# Building a minibinder around an arginine on a CID domain

The standout feature of this site is an arginine at the edge of a helical surface, its positive charge within reach of several acids on the starting binder. The target is a CID domain-containing protein from Bilateria; domains of this family are best known for binding the tail of RNA polymerase II. The binder is an 80-residue minibinder. Every structure and every binding effect below is computed, taken from a structure prediction model's scoring of the interface, and none is measured.

Target sequence: MDAVNAFNMELFSMIDMKPPISRAKMMSVTKAAIKAIKLYKHVVQIVEKFIKKCKPELKVPGLYVIDSIVRQSRHQFGVDKDVFGPRFLKNFTETFQNLYHCQGEDKTKIVRVLNLWQKNGVFDTNILQSLVDMANGNISPNIA

Starting binder sequence: MNLNFDFDEDDEELDEVVDSMTWKDVVEKADEMSGQTLENILYAFYFKVVLEGEEDEANADFSEESLEELLARARERMAQ

The arginine is the target's R23. Beside it lie M26 and M27, then Y64, D67, S68, R71 and H75, with K109, R112 and L116 farther along. In the starting model, the binder's helix 1 brings D15 and D19 to R23, helix 3 runs across the middle of the site, and helix 4 reaches R71 and H75. Each step mutates the template, meaning the best design so far.

## 1. Y43F and V50L

Together, Y43F and V50L outperform the starting design in silico, and they become the template. Both residues sit on helix 3. Y43 packed on the target's M27 and Q72 and hydrogen-bonded to H75. F43 gives up that bond but keeps the packing and adds T30. L50 still packs on L116, and its backbone now bonds to R112. A likely reason is that two more hydrophobic side chains suit this largely greasy strip, though the pair was not separated.

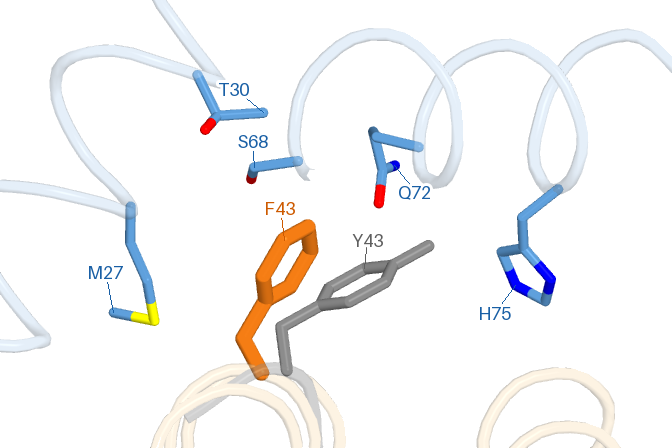
Y43F in close-up, with the old side chain gray, the new one orange, and target residues M27, T30, S68, Q72 and H75 blue. The close-ups each come from a single predicted structure, whose polar contacts are dashed; a bond that most other predictions lack is treated as absent in the text.

## 2. D19N and L71V

D19N on helix 1 and L71V on helix 4 leave predicted binding about level, so the template stays. D19 formed a salt bridge with R23; N19, which has no charge, makes a hydrogen bond to it instead. V71 still packs on H75, as the leucine did. Both contacts survive in altered form, which may be why so little changes.

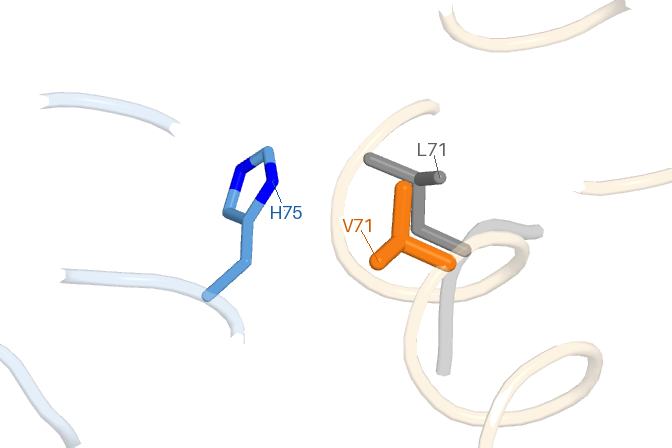
L71V in close-up, beside the target's H75.

## 3. L51G and E64D

The pair L51G and E64D is inferior by the score, and the template is kept. L51, on helix 3, packed on Y64, while its backbone bonded to Y64 and R112. E64, on helix 4, paired with R71 and bonded to N120. The model no longer places the mutant with confidence, so its contacts can't be read. Glycine has no side chain to cover Y64, a plausible part of the loss.

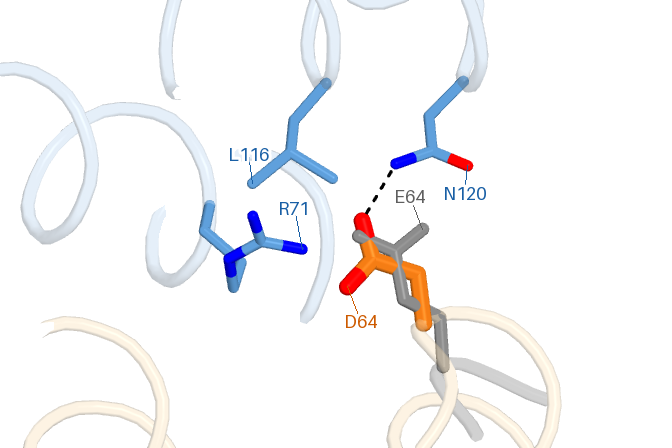
E64D in close-up, with the target's R71, L116 and N120.

## 4. D11E and N40A

With D11E and N40A, the design is expected to be a stronger binder, and it is the new template. E11, on helix 1, packs on A24 just as D11 did. A40, on helix 3, still packs on M27, now without a polar amide against that methionine, which may help. Elsewhere, D15 gains packing on S22 and E39 gains a salt bridge with K31. The two mutations share the credit.

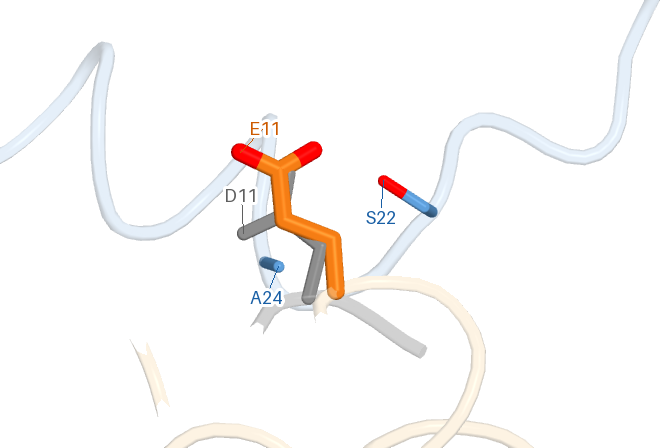
D11E in close-up, with the target's S22 and A24.

## 5. E11Q and E52N

E11Q and E52N together bring a predicted loss, and the template stands. Q11 keeps its packing on A24. The clearer change is on helix 3, where E52 held a salt bridge with R23 and N52 turns to Y64, packing and hydrogen-bonding there. Asparagine is neutral and cannot replace the charge pairing, although D15 picks up a salt bridge with R23 in this model.

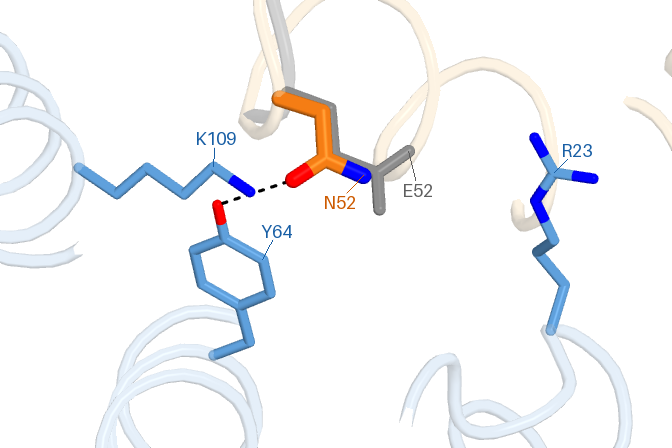
E52N in close-up, with the target's R23, Y64 and K109.

## 6. E9D and K48E

E9D and K48E are predicted to impair binding severely, so neither is carried forward. E9 lies in a loop with no steady contact to the target, and K48, on helix 3, only grazes R23. An acid at 48 might be expected to welcome R23, yet the model finds no reliable placement for this mutant. The contacts don't explain the result.

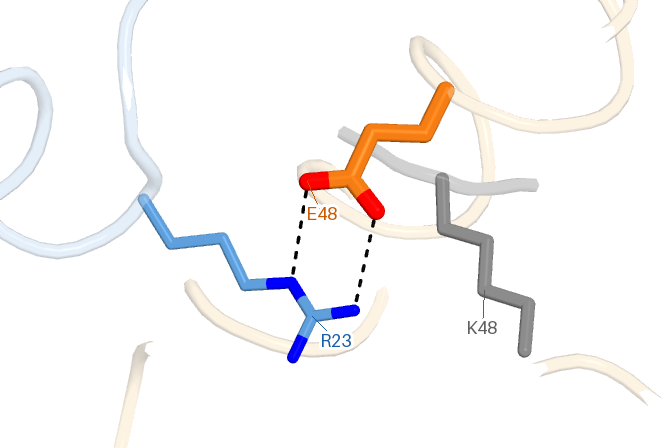
K48E in close-up, near the target's R23.

## 7. L51V and E52D

L51V with E52D underperforms the template in silico, and the template remains. L51 packed on Y64 with its backbone bonded to R112; V51 makes only marginal contact with either. D52 no longer reaches R23, where E52 had its salt bridge, and just brushes R112. Both new side chains are shorter than the old ones, which fits the lost reach. L50 also shifts its packing from L116 to Y64.

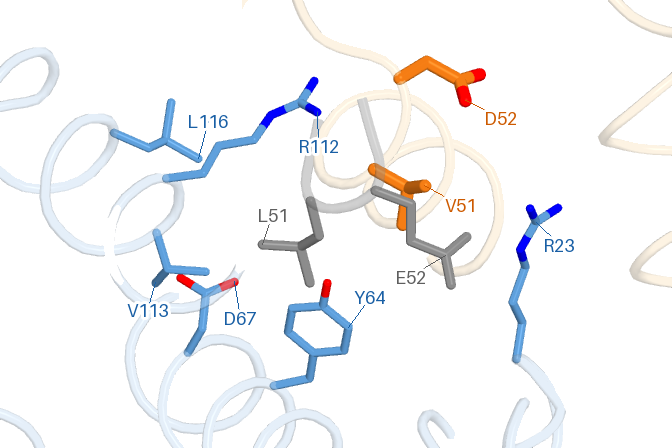
L51V and E52D in close-up, with the target's R23, Y64, D67, R112, V113 and L116.

## 8. Y46P and L51E

The combination of Y46P and L51E is superior by the score and becomes the template. Y46, on helix 3, had hydrogen bonds to D67 and the backbone of S68; P46 keeps only packing on R71. E51, by contrast, forms a salt bridge with K109, bonds to Y64 and packs on both, while its backbone still bonds to R112. The acid's new charge pairing is the likeliest gain, but no variant isolates it from the proline.

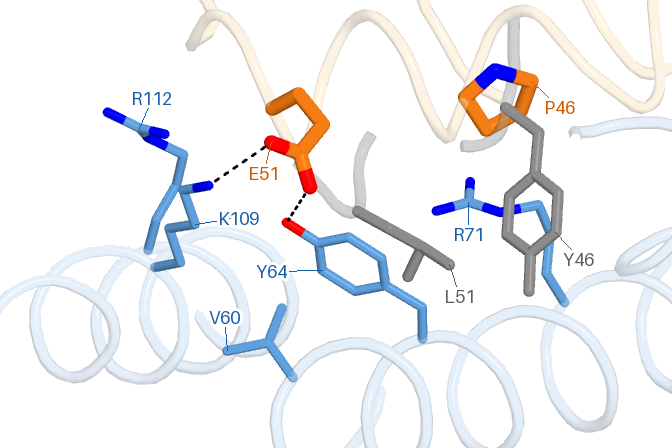
Y46P and L51E in close-up, the old binder laid onto the new pose, with the target's V60, Y64, R71, K109 and R112.

## 9. E54P, D56K and F62Y

E54P, D56K and F62Y together give a large predicted loss, and the template is unchanged. All three sit in loops. Only E54 had steady contacts, packing on L116 and K119 and forming a salt bridge with K119. Proline carries no charge to pair with that lysine, which may contribute. The mutant's position on the target is too uncertain to say more.

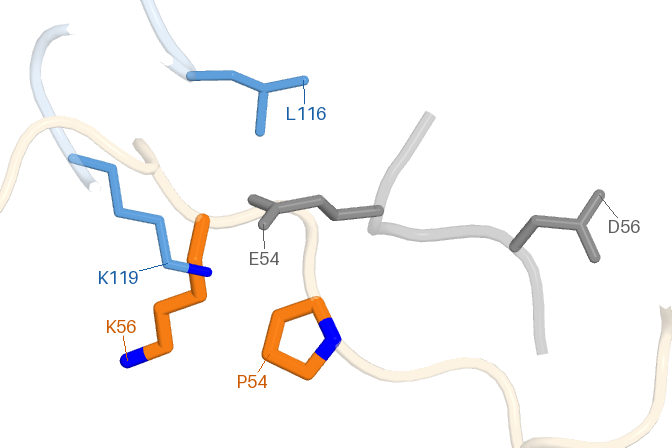
E54P and D56K in close-up, the variant laid onto the earlier design's pose, with the target's L116 and K119.

## 10. L14N and E64T

L14N and E64T make for a far weaker expected binder, and the template holds. L14, on helix 1, packed on R23. E64 paired with R71 and packed on N120. Asparagine swaps a greasy side chain for a polar one, and threonine has no charge to offer R71. Either could matter, but the model settles on no dependable pose.

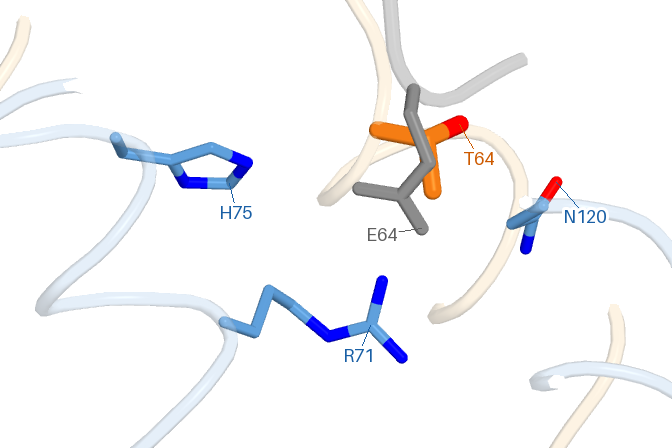
E64T in close-up, the variant laid onto the earlier design's pose, with the target's R71, H75 and N120.

## 11. F43R and A44E

F43R and A44E are far inferior by the score, and the template carries on. F43 packed on M26, M27, T30 and Q72, while its neighbor A44 packed on R23. Arginine puts a positive charge where an aromatic ring lay against two methionines, a poor match in polarity. Once again the mutant's pose is unreliable, and the two effects can't be separated.

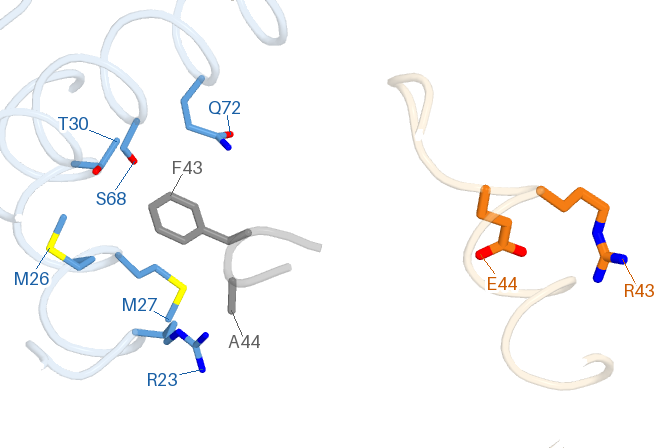
F43R and A44E in close-up, the variant laid onto the earlier design's pose, with the target's R23, M26, M27, T30, S68 and Q72.

## 12. A44G, F62Y and A72E

The trio A44G, F62Y and A72E sharply underperforms in silico, leaving the template in place. A44 is the only one of the three with a steady contact, its packing on R23. Glycine removes that small side chain, but this seems a slim cause for so large a drop. With no trustworthy pose for the mutant, the reason stays open.

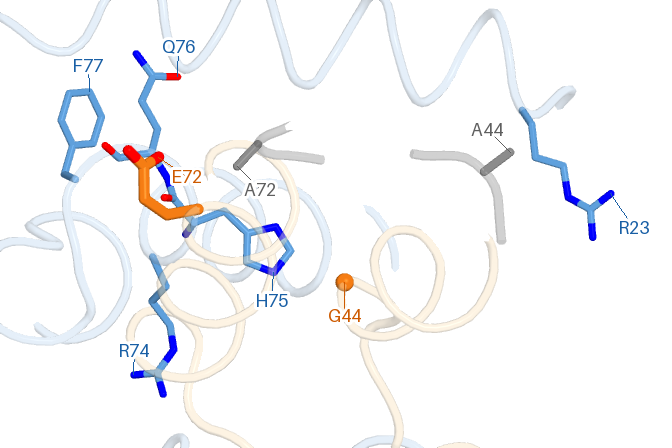
A44G and A72E in close-up, the variant laid onto the earlier design's pose, with the target's R23, R74, H75, Q76 and F77.

## 13. E39Q and E64D

E39Q and E64D bring another large predicted loss, and the template persists. Position 39 has no steady contact before or after. D64 keeps the salt bridge with R71 and the packing on N120, and even adds hydrogen bonds there. Elsewhere, E54 loses its salt bridge with K119 and E51 its packing on K109. These changes hardly account for a drop this size.

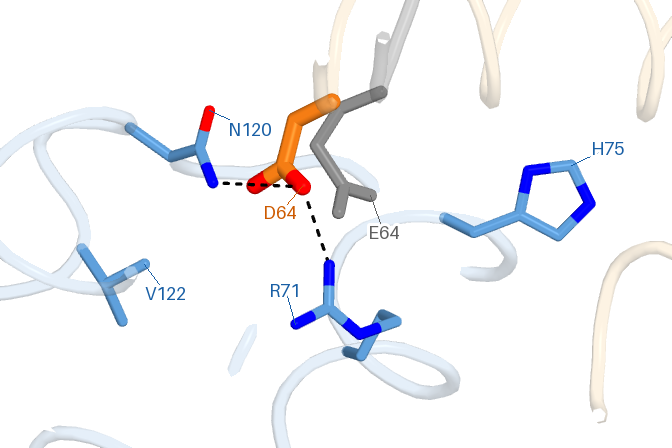
E64D in close-up, with the target's R71, H75, N120 and V122.

## 14. D15Y and K48E

D15Y and K48E are predicted to impair binding badly, and the template is retained. D15, on helix 1, packed on S22 and R23, formed a salt bridge with R23 and hydrogen-bonded to its backbone. Tyrosine has no negative charge to pair with that arginine, a reasonable suspect. K48E was also present in an earlier losing pair, so the blame can't be assigned.

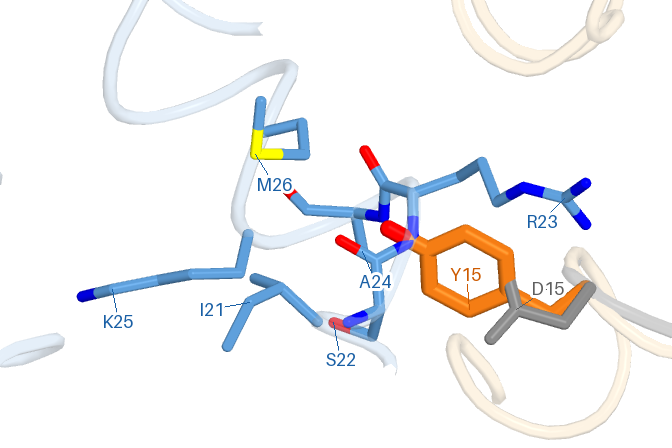
D15Y in close-up, the variant laid onto the earlier design's pose, with the target's I21, S22, R23, A24, K25 and M26.

## 15. L14V and R75F

With L14V and R75F, the design is expected to be a much weaker binder, and the template stays put. L14 packed on R23, and valine is a smaller hydrophobic residue that may cover it less well. R75, on helix 4, made only faint contact with Q72 and Q76. The mutant cannot be placed confidently, so the share of each mutation is unknown.

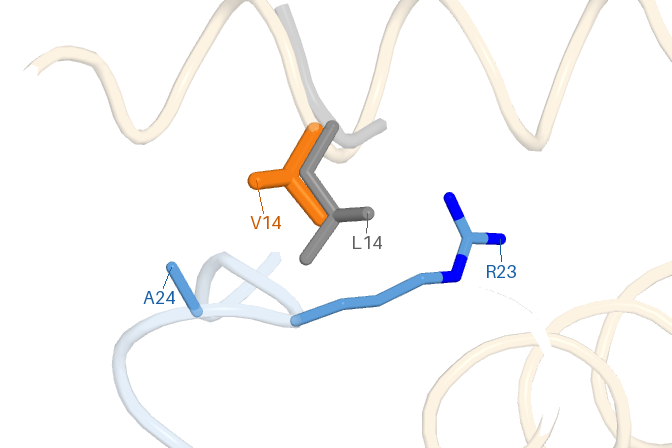
L14V in close-up, with the target's R23 and A24.

## 16. D15Y and P46E

D15Y and P46E are far inferior to the template by the score, and it goes forward unchanged. D15Y again removes the acid that paired with R23, and it has now met a large loss with two different partners. P46 packed on R71; glutamate could in principle attract that arginine, but the model offers no clear pose in which to see it.

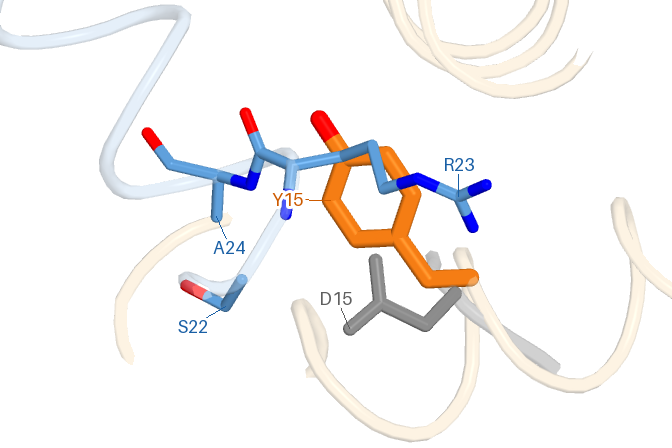
D15Y in close-up, the variant laid onto the earlier design's pose, with the target's S22, R23 and A24.

## 17. A44D and E51R

A44D and E51R yield a large predicted loss, so the template survives. E51 paired with K109, bonded to Y64, and made a backbone bond to R112. Arginine reverses the charge beside that lysine and arginine, where repulsion is likely. A44D replaces the small residue packed on R23, and its own effect is hidden.

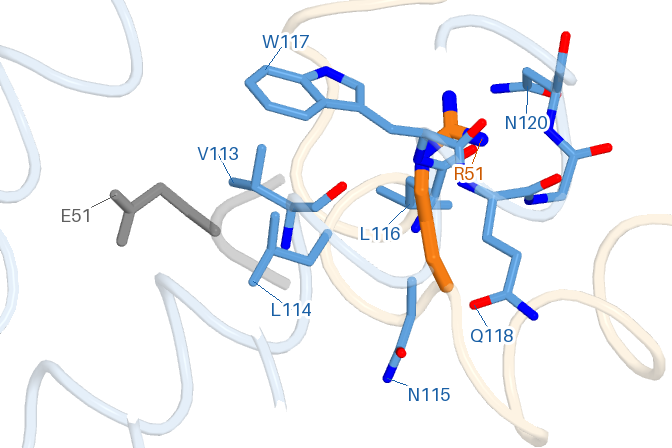
E51R in close-up, the variant laid onto the earlier design's pose, with the target's V113, L114, N115, L116, W117, Q118, K119 and N120.

## 18. K48W and E51L

K48W and E51L fall far below the template in silico, and it is kept. E51L restores the leucine of earlier templates but gives up the charge that paired with K109. K48W puts a bulky aromatic where lysine barely met R23. Leucine was workable at 51 before, so the tryptophan may share the blame, but the pose is too doubtful to tell.

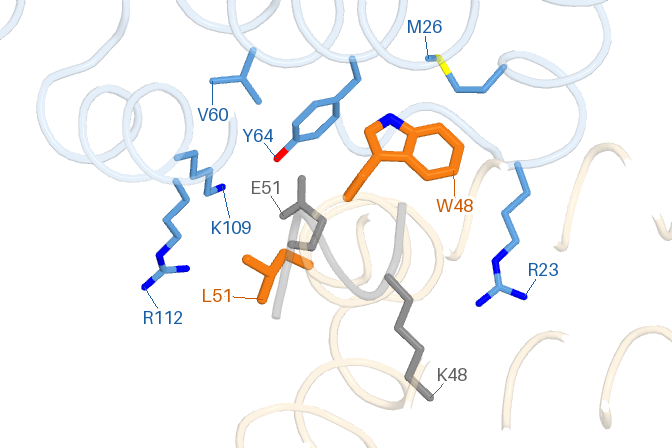
K48W and E51L in close-up, with the target's R23, M26, V60, Y64, K109 and R112.

## 19. E13A, F47L and R77L

E13A, F47L and R77L together are predicted to improve binding, and they enter the template. Positions 13 and 77 have no steady target contact before or after. F47, on helix 3, packed on R23, M26, Y64 and S68; the smaller L47 keeps M26 and Y64. Meanwhile F43 gains packing on S68 and L50 on D67. The contacts don't show which mutation drives the gain.

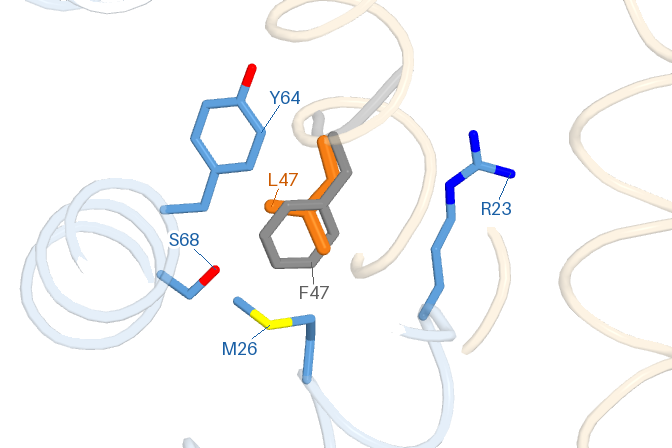
F47L in close-up, with the target's R23, M26, Y64 and S68.

## The final design

The last template is the best overall, with a large predicted gain over the starting design and a confidently modelled interface.

Final binder sequence: MNLNFDFDEDEEALDEVVDSMTWKDVVEKADEMSGQTLEAILFAFPLKVLEEGEEDEANADFSEESLEELLARARELMAQ

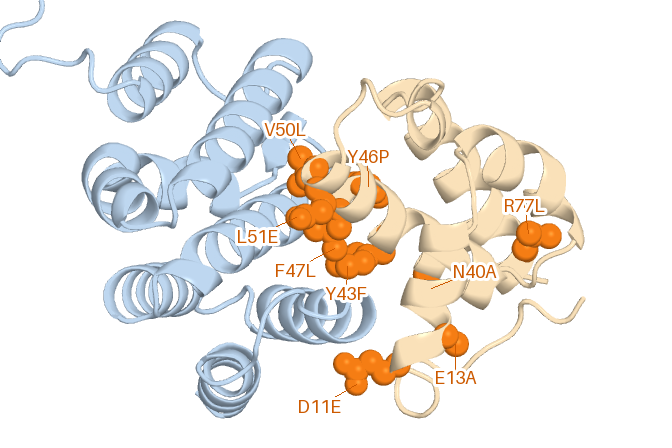
The whole final complex, target pale blue and binder pale orange, with side chains that differ from the start shown as orange spheres.

## What this target wants from a binder

The predictions favor a greasy center ringed by acids. On helix 3, F43 covers M26, M27 and T30, L47 packs on M26 and Y64, and L50 reaches Y64, D67, V113 and L116. An aromatic at 43 and leucines at 47 and 50 all arrived in winning combinations, while arginine at 43 came with a large loss.

Around that center, the target's basic residues call for negative charge. D15 answers R23, E51 answers K109, E54 answers K119 and E64 answers R71. Every replacement of D15, E54 or E64 lost, as did arginine or leucine in place of E51. Even the shorter acid at 64 lost twice, though always alongside another mutation. Charge is not needed everywhere: D19N, paired with L71V, changed little.

L14 and A44 are best left alone, since each variant tried there came with a large loss. The same holds for K48, for reasons the contacts don't reveal. The proline at 46 came in with L51E, so its own value is unproven. The things to avoid are positive charge facing K109 and R112, polar or charged groups against the methionines, and the loss of the acid facing R23.